# Designing an antibody Fv against RepA

This site on replication protein RepA, from a Candidatus Aenigmatarchaeota archaeon, poses a problem of mixed charge. Its strands and loops present arginines, acidic residues and a few nonpolar side chains. A binder has to cover that surface while compensating for the water it strips from charged groups.

Target sequence: MPETLEGFVSPRRLPSIGRRVSEIGKGDVRVRLLGTVIDRKDNVIVIDDGTGKINVTFEEPVNFDANRLVRVFGRAIPMEEGFEIQGEVIQDMKDLDLDLYRKVNELEKANV

Starting Fv: VH: EVQLVESGGGLVQPGGSLRLSCAASEFTISNYYMSWVRQAPGKGLEWVSVIYRSGSTYYADSVKGRFTISRDNSKNTLYLQMNSLRAEDTGVYYCARIFSLRYLYWGQGTLVTVSS VL: DIQMTQSPSSLSASVGDRVTITCQASQDIYNFLNWYQQKPGKAPKLLIFDTDYLKTGVPSRFSASGSGTDFTFTISSLQPEDIATYYCHQNLYYRNTFGQGTRLEIK

All structures and binding outcomes here are computed, and experiments might tell a different story. Numbering is sequential along each chain. Antibody residues carry a VH or VL label, and unlabelled residues belong to RepA. Each step mutates the baseline, the best design up to that point, and is compared with it.

## Step 1: VH Y52S and VH L104I

With VH Y52S and VH L104I, the Fv is predicted to bind more weakly, so the baseline stays. VH Y52 originally rests against I77, and VH L104 against E59. Serine removes a ring and isoleucine shifts a branch point, either of which could loosen the fit. The variant cannot be placed reliably on RepA, so its contacts are unknown.

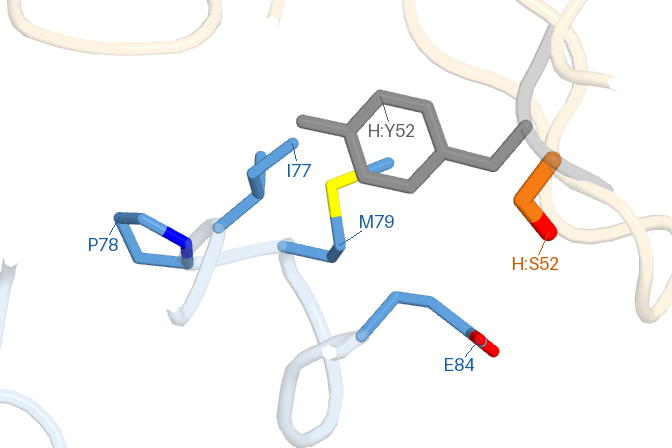
VH Y52S is shown near I77 and M79, with the old side chain gray, the new one orange and target residues blue. Each close-up shows one of several predicted models, with close polar atoms joined by dashes; a bond that most other predictions lack is treated as absent in the text.

## Step 2: VH S54D and VH S100L

VH S54D plus VH S100L is computed to be favorable, and both enter the baseline. In CDR-H2, VH S54 only grazes M79, whereas aspartate lies against it and hydrogen-bonds to the E80 backbone, despite that residue's like charge.

In CDR-H3, VH L100 trades serine's hydrogen bonds to R75 and E88 for packing against R75, Q86 and E88, keeping its backbone bond to Q86. The methylene groups of these polar residues may suit leucine, though either mutation could supply the gain.

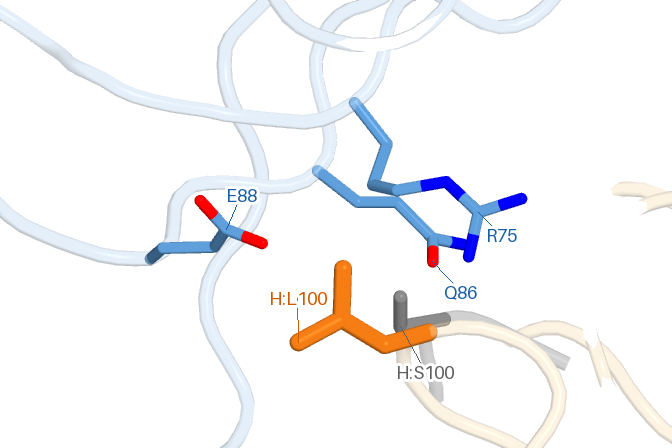
VH S100L is shown with R75, Q86 and E88.

## Step 3: VH T28N and VH L100E

Weaker binding is predicted for VH T28N with VH L100E, and neither is kept. VH T28 has no stable contact, and asparagine merely brushes D42. VH E100 still lies against R75 and E88 but brings a carboxylate near E88, which plausibly repels it. The bond from VH D54 to the E80 backbone also disappears.

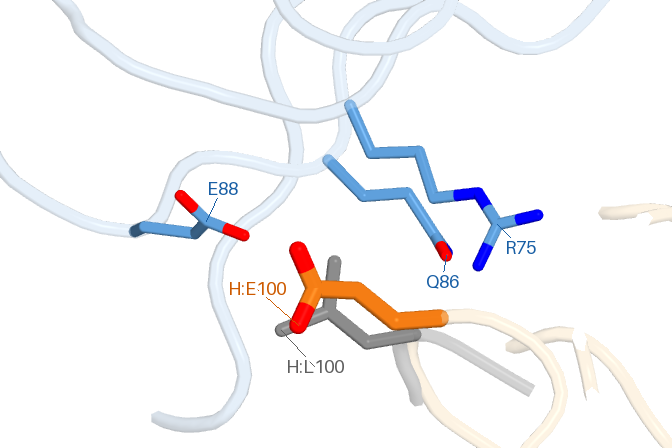
VH L100E appears beside R75, Q86 and E88.

## Step 4: VH D54Y and VH L100W

VH D54Y and VH L100W are together computed to be strongly unfavorable and are dropped. VH Y54 touches M79 and E84 but gives up the bond to the E80 backbone. VH W100 extends leucine's contacts to R30 and G74, while VL F32 loses R30 and VL L92 loses its backbone bond to R75. The bulky indole may crowd these VL neighbours.

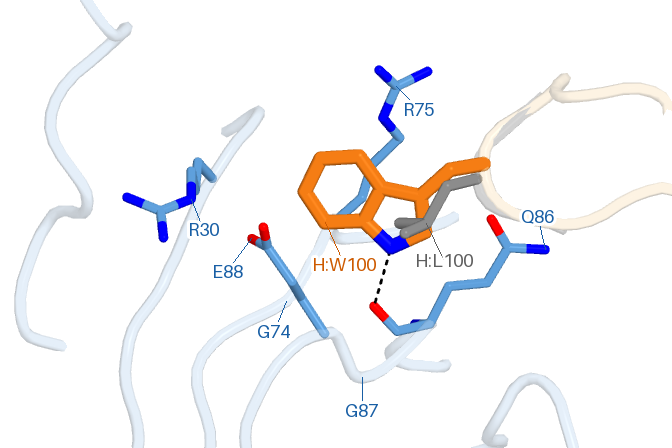
VH L100W is shown among R30, G74, R75, Q86 and E88.

## Step 5: VH S56G and VH F99H

The design carrying VH S56G and VH F99H is predicted to bind more tightly and becomes the baseline. VH position 56 only skims E80 before and after. VH H99 keeps phenylalanine's contacts with F58, E59 and Q86, and exchanges packing against T57 and G87 for a hydrogen bond to the G87 backbone. A polar ring may fit better here, although the mutations are not separated and VL K55 also gains a salt bridge to E59.

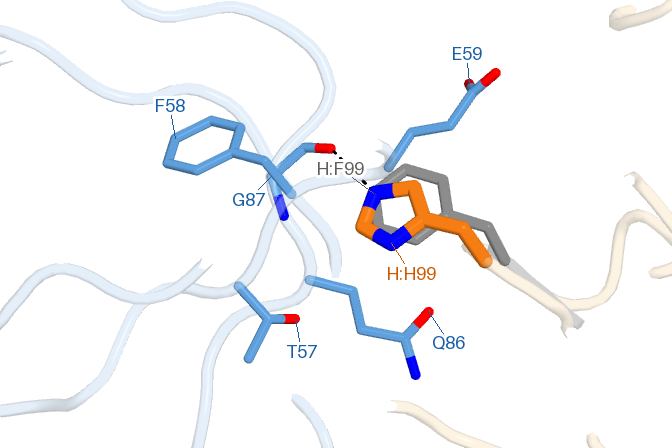
VH F99H is drawn with F58, E59, Q86 and G87.

## Step 6: VH Y33F and VL N31D

Combining VH Y33F with VL N31D is computed to be favorable, and both carry forward. VH F33 loses tyrosine's hydrogen bond to E84, keeps I77 and Q86, and adds M79. VL D31 gives up a backbone bond with R12 but forms salt bridges to R13 and R30 and a hydrogen bond to the L14 backbone. Each seems to match its surroundings: a nonpolar ring by nonpolar residues, an acid among arginines.

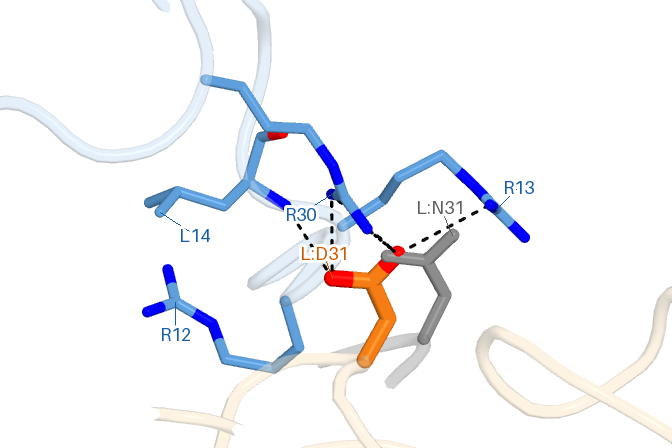
VL N31D is shown with R12, R13, L14 and R30.

## Step 7: VH Y32S

VH Y32S alone is predicted to make binding much weaker, so tyrosine stays. This CDR-H1 residue lies against N43 and E59 and hydrogen-bonds to the E59 backbone, while serine makes no lasting contact. VH R97 also loses its salt bridges to E59 and E60, suggesting that the ring helps organize the interface around it.

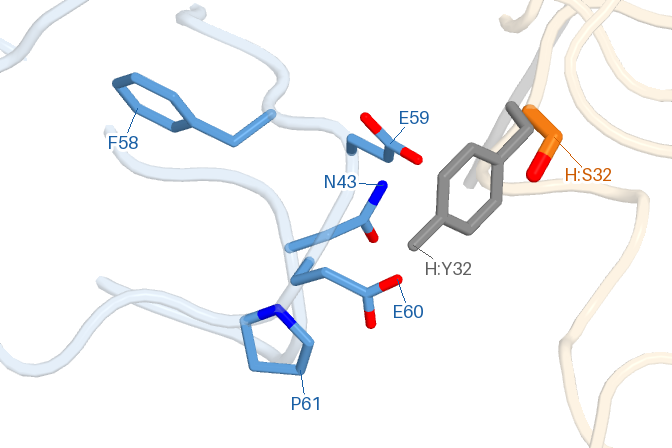
VH Y32S appears near N43, E59 and E60.

## Step 8: VH H99N and VL D31I

The pairing of VH H99N and VL D31I is computed to be highly unfavorable and is discarded. It removes the histidine that bonds to the G87 backbone and the carboxylate that pairs with R13 and R30. Either loss could matter, but without a dependable model of the complex, contacts cannot settle the cause.

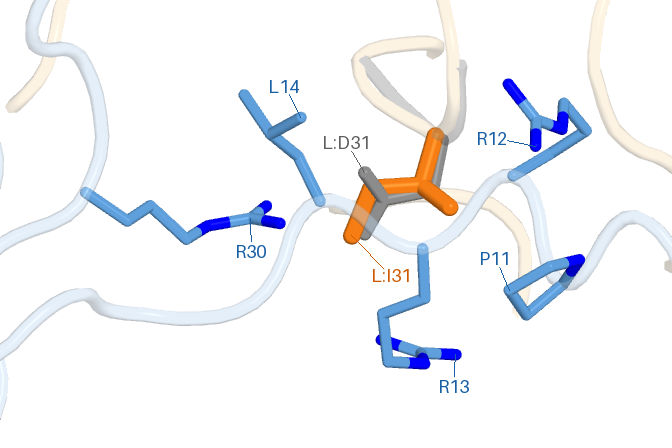
VL D31I is shown near R13, L14 and R30, with the variant laid onto the earlier design's pose.

## Step 9: VH F33G and VL F32G

With VH F33G and VL F32G, the Fv is predicted to bind far more weakly, and the baseline holds. VH F33 covers I77, M79 and Q86, while VL F32 covers L14, V29, R30 and R75. Neither glycine keeps a stable contact, and the salt bridge from VH R53 to E84 goes too. Lost packing and more flexible loops are both plausible costs.

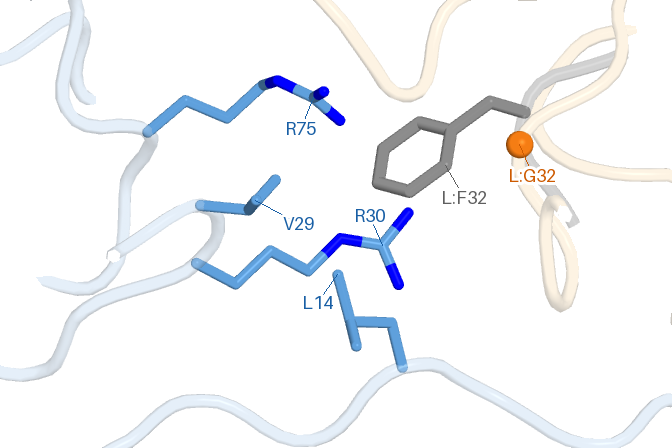
VL F32G is drawn with L14, V29, R30 and R75.

## Step 10: VH Y105R and VL D31W

VH Y105R with VL D31W is computed to be unfavorable and is set aside. VH R105 turns a hydrogen bond to E60 into a salt bridge, but VH R97 loses its bridge to E59. VL W31 lies against R13, L14 and R30 without aspartate's salt bridges or its bond to the L14 backbone. Added surface may be a poor substitute for those polar interactions.

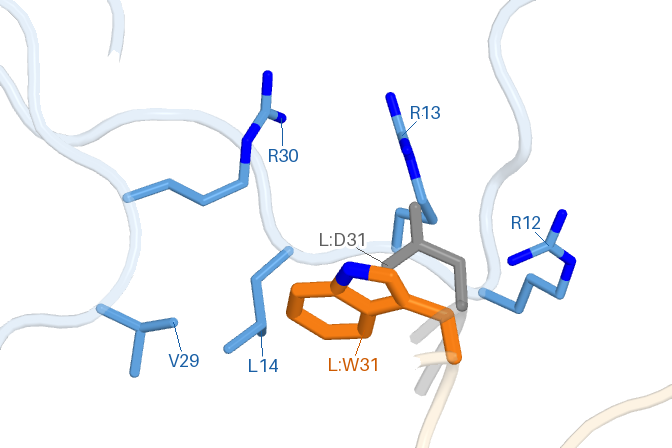
VL D31W appears beside R13, L14 and R30.

## Step 11: VH L101F

Tighter binding is predicted for VH L101F, which joins the baseline. Leucine only just reaches R75 and Q86, whereas phenylalanine settles against I77. VH F33 and VH Y105 gain packing with E84 and E60 respectively, although VH R102 loses a salt bridge to E88. The gain belongs to this single mutation and probably reflects better coverage of nonpolar I77.

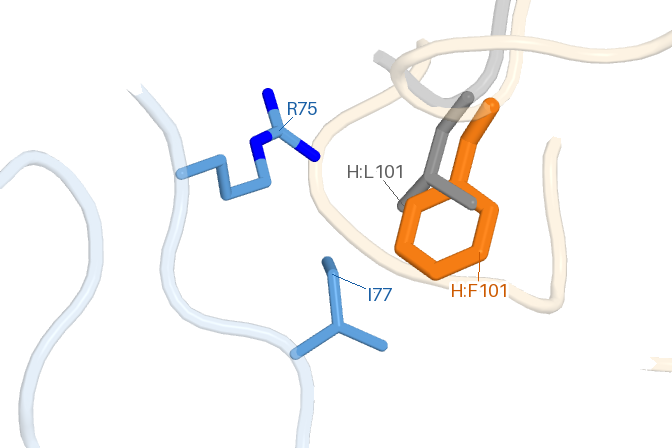
VH L101F is shown with R75 and I77.

## Step 12: VL Y30S

VL Y30S leaves predicted binding essentially unchanged and is not adopted. Tyrosine rests on L14, which serine scarcely reaches, and VL D31 loses its salt bridge to R13. These interactions appear dispensable here, though the contacts do not show why.

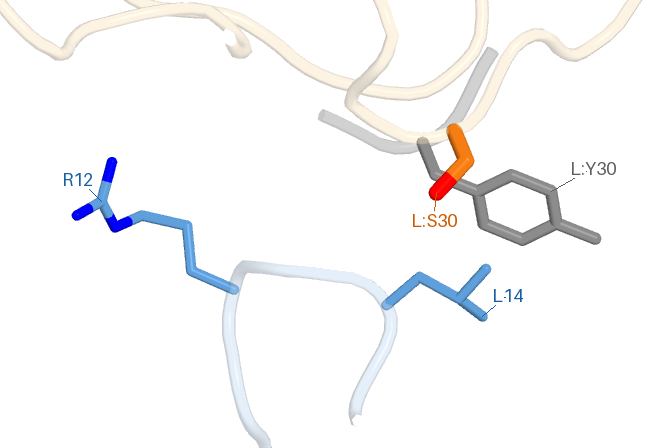
VL Y30S is drawn near R12 and L14.

## Step 13: VL Y30W and VL D31N

Together, VL Y30W and VL D31N are computed to be roughly neutral, so the baseline stands. VL W30 keeps L14 and adds R12. VL N31 forfeits the salt bridges to R13 and R30 but retains the bond to the L14 backbone and regains a backbone bond with R12. The new contacts may offset the lost charge, or a small polar residue may be enough.

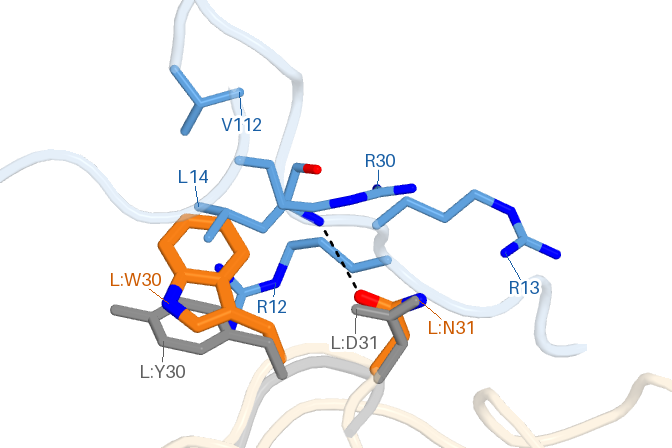
VL Y30W and VL D31N are shown with R12, R13, L14 and R30.

## Step 14: VH L100F

The VH L100F variant is predicted to bind more weakly, and leucine remains. Phenylalanine keeps leucine's contacts and adds G87, but VH F33 loses E84 and VH R97 loses its salt bridge to E59. As with tryptophan, a ring here may disturb the fit elsewhere.

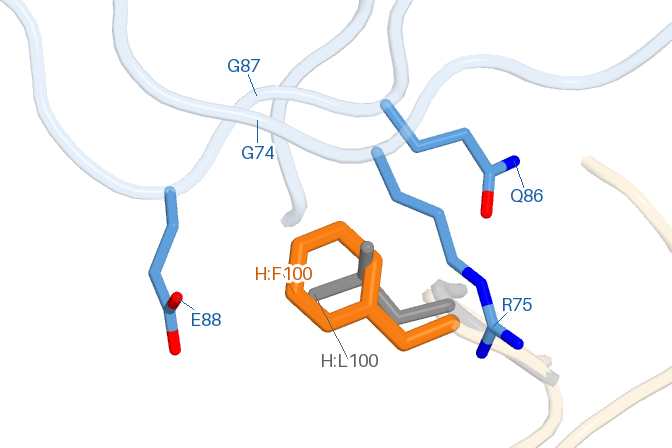
VH L100F appears among R75, Q86, G87 and E88.

## Step 15: VH Y32R and VH F101M

VH Y32R plus VH F101M is computed to be very unfavorable, and neither is retained. VH R32 still reaches N43 and the E59 backbone and adds a salt bridge to D42, but lacks tyrosine's packing against E59. VH M101 only brushes I77, where phenylalanine makes firm contact. The new polar interactions apparently cannot make up for the lost rings.

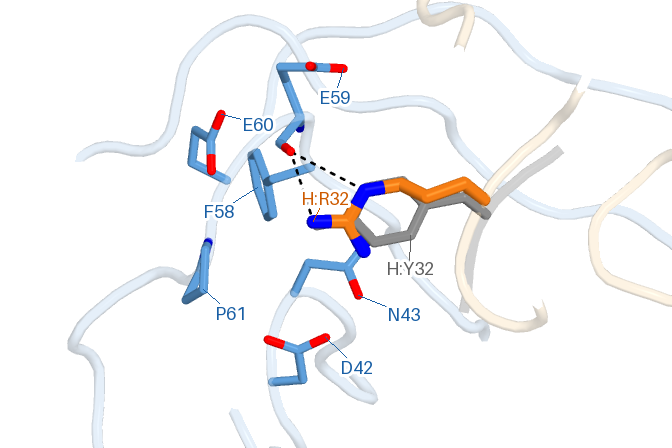
VH Y32R is shown with D42, N43 and E59.

## Step 16: VH F33Y and VH D54G

Introducing VH F33Y and VH D54G is predicted to weaken binding, leaving the baseline as it is. VH Y33 regains its hydrogen bond to E84 but loses I77 and M79. VH G54 gives up M79 and the E80 backbone, and VH Y32 loses its hold on E59. Uncovering the nonpolar patch is a likely contributor.

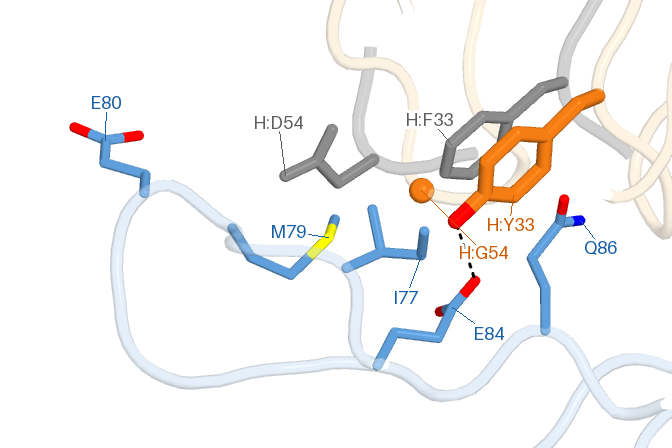
VH F33Y and VH D54G are drawn with I77, M79, E80 and E84.

## Step 17: VH R53T and VL F32E

The combination of VH R53T and VL F32E is computed to be unfavorable and is not kept. VH T53 replaces arginine's salt bridge to E84 with a hydrogen bond and no longer reaches V44 or T57. VL E32 forms salt bridges to R30 and R75 but loses the ring's packing, including L14 and V29. Matching charge may not repay that lost coverage.

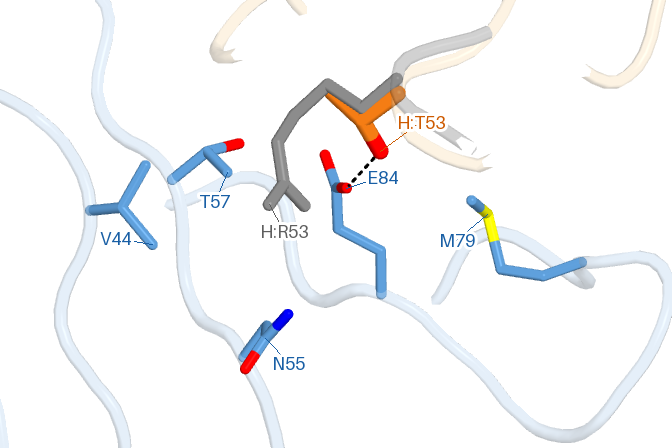
VH R53T appears near V44, T57 and E84.

## Step 18: VH L100V and VL L92S

Predicted binding is about the same with VH L100V and VL L92S, so the baseline is retained. VH V100 preserves leucine's contacts with R75, Q86 and E88, suggesting that a smaller aliphatic group suffices. VL S92 loses the backbone bond to R75, at no evident net cost to the pair.

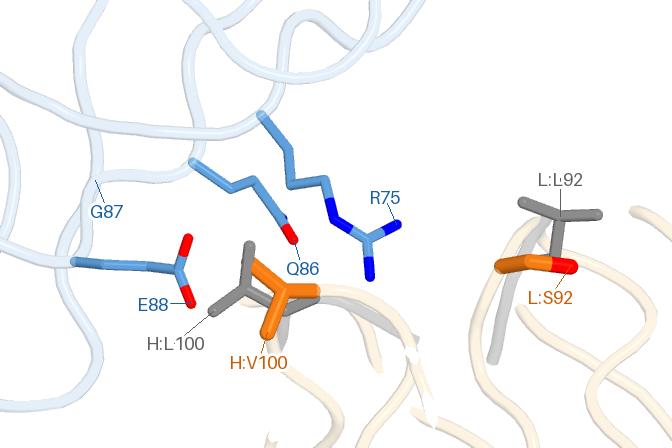
VH L100V and VL L92S are shown with R75, Q86 and E88.

## The resulting design

The best design is the baseline set in step 11. It carries VH Y33F, VH S54D, VH S56G, VH F99H, VH S100L, VH L101F and VL N31D. It is predicted to bind much more tightly than the starting Fv, with a confidently modelled interface.

Final Fv: VH: EVQLVESGGGLVQPGGSLRLSCAASEFTISNYFMSWVRQAPGKGLEWVSVIYRDGGTYYADSVKGRFTISRDNSKNTLYLQMNSLRAEDTGVYYCARIHLFRYLYWGQGTLVTVSS VL: DIQMTQSPSSLSASVGDRVTITCQASQDIYDFLNWYQQKPGKAPKLLIFDTDYLKTGVPSRFSASGSGTDFTFTISSLQPEDIATYYCHQNLYYRNTFGQGTRLEIK

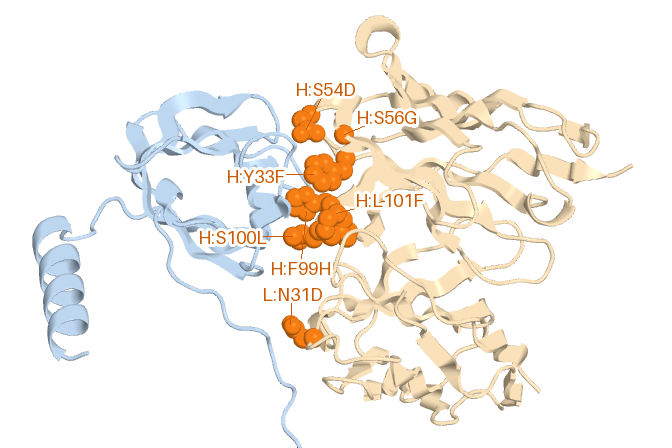
The whole final complex shows RepA in pale blue and the Fv in pale orange, with side chains that differ from the start as orange spheres.

## What this site wants from a binder

The predictions favor aromatic rings at specific places. Single mutations support VH Y32 against N43 and E59, and VH F101 against I77. Paired mutations point, less directly, to VH F33 over I77 and M79 and to VL F32 over L14, V29, R30 and R75. At VH position 100, a moderate aliphatic side chain such as leucine or valine is favored despite the charged surroundings.

The favored polar residues have defined partners: VH H99 and VH D54 bond to the target backbone, VH R53 pairs with E84, and VH R97 with E59 and E60. VL position 31 appears to suit aspartate, or asparagine alongside VL W30. None of these preferences is tested alone. VL position 30 is comparatively tolerant.

The predictions argue against stripping away the main aromatic contacts or placing a ring at VH position 100. Glutamate there, and large nonpolar residues at VL position 31, also occur only in variants predicted to bind more weakly. An added salt bridge or a broader contact is no assurance of a gain when existing packing or neighbouring interactions are lost.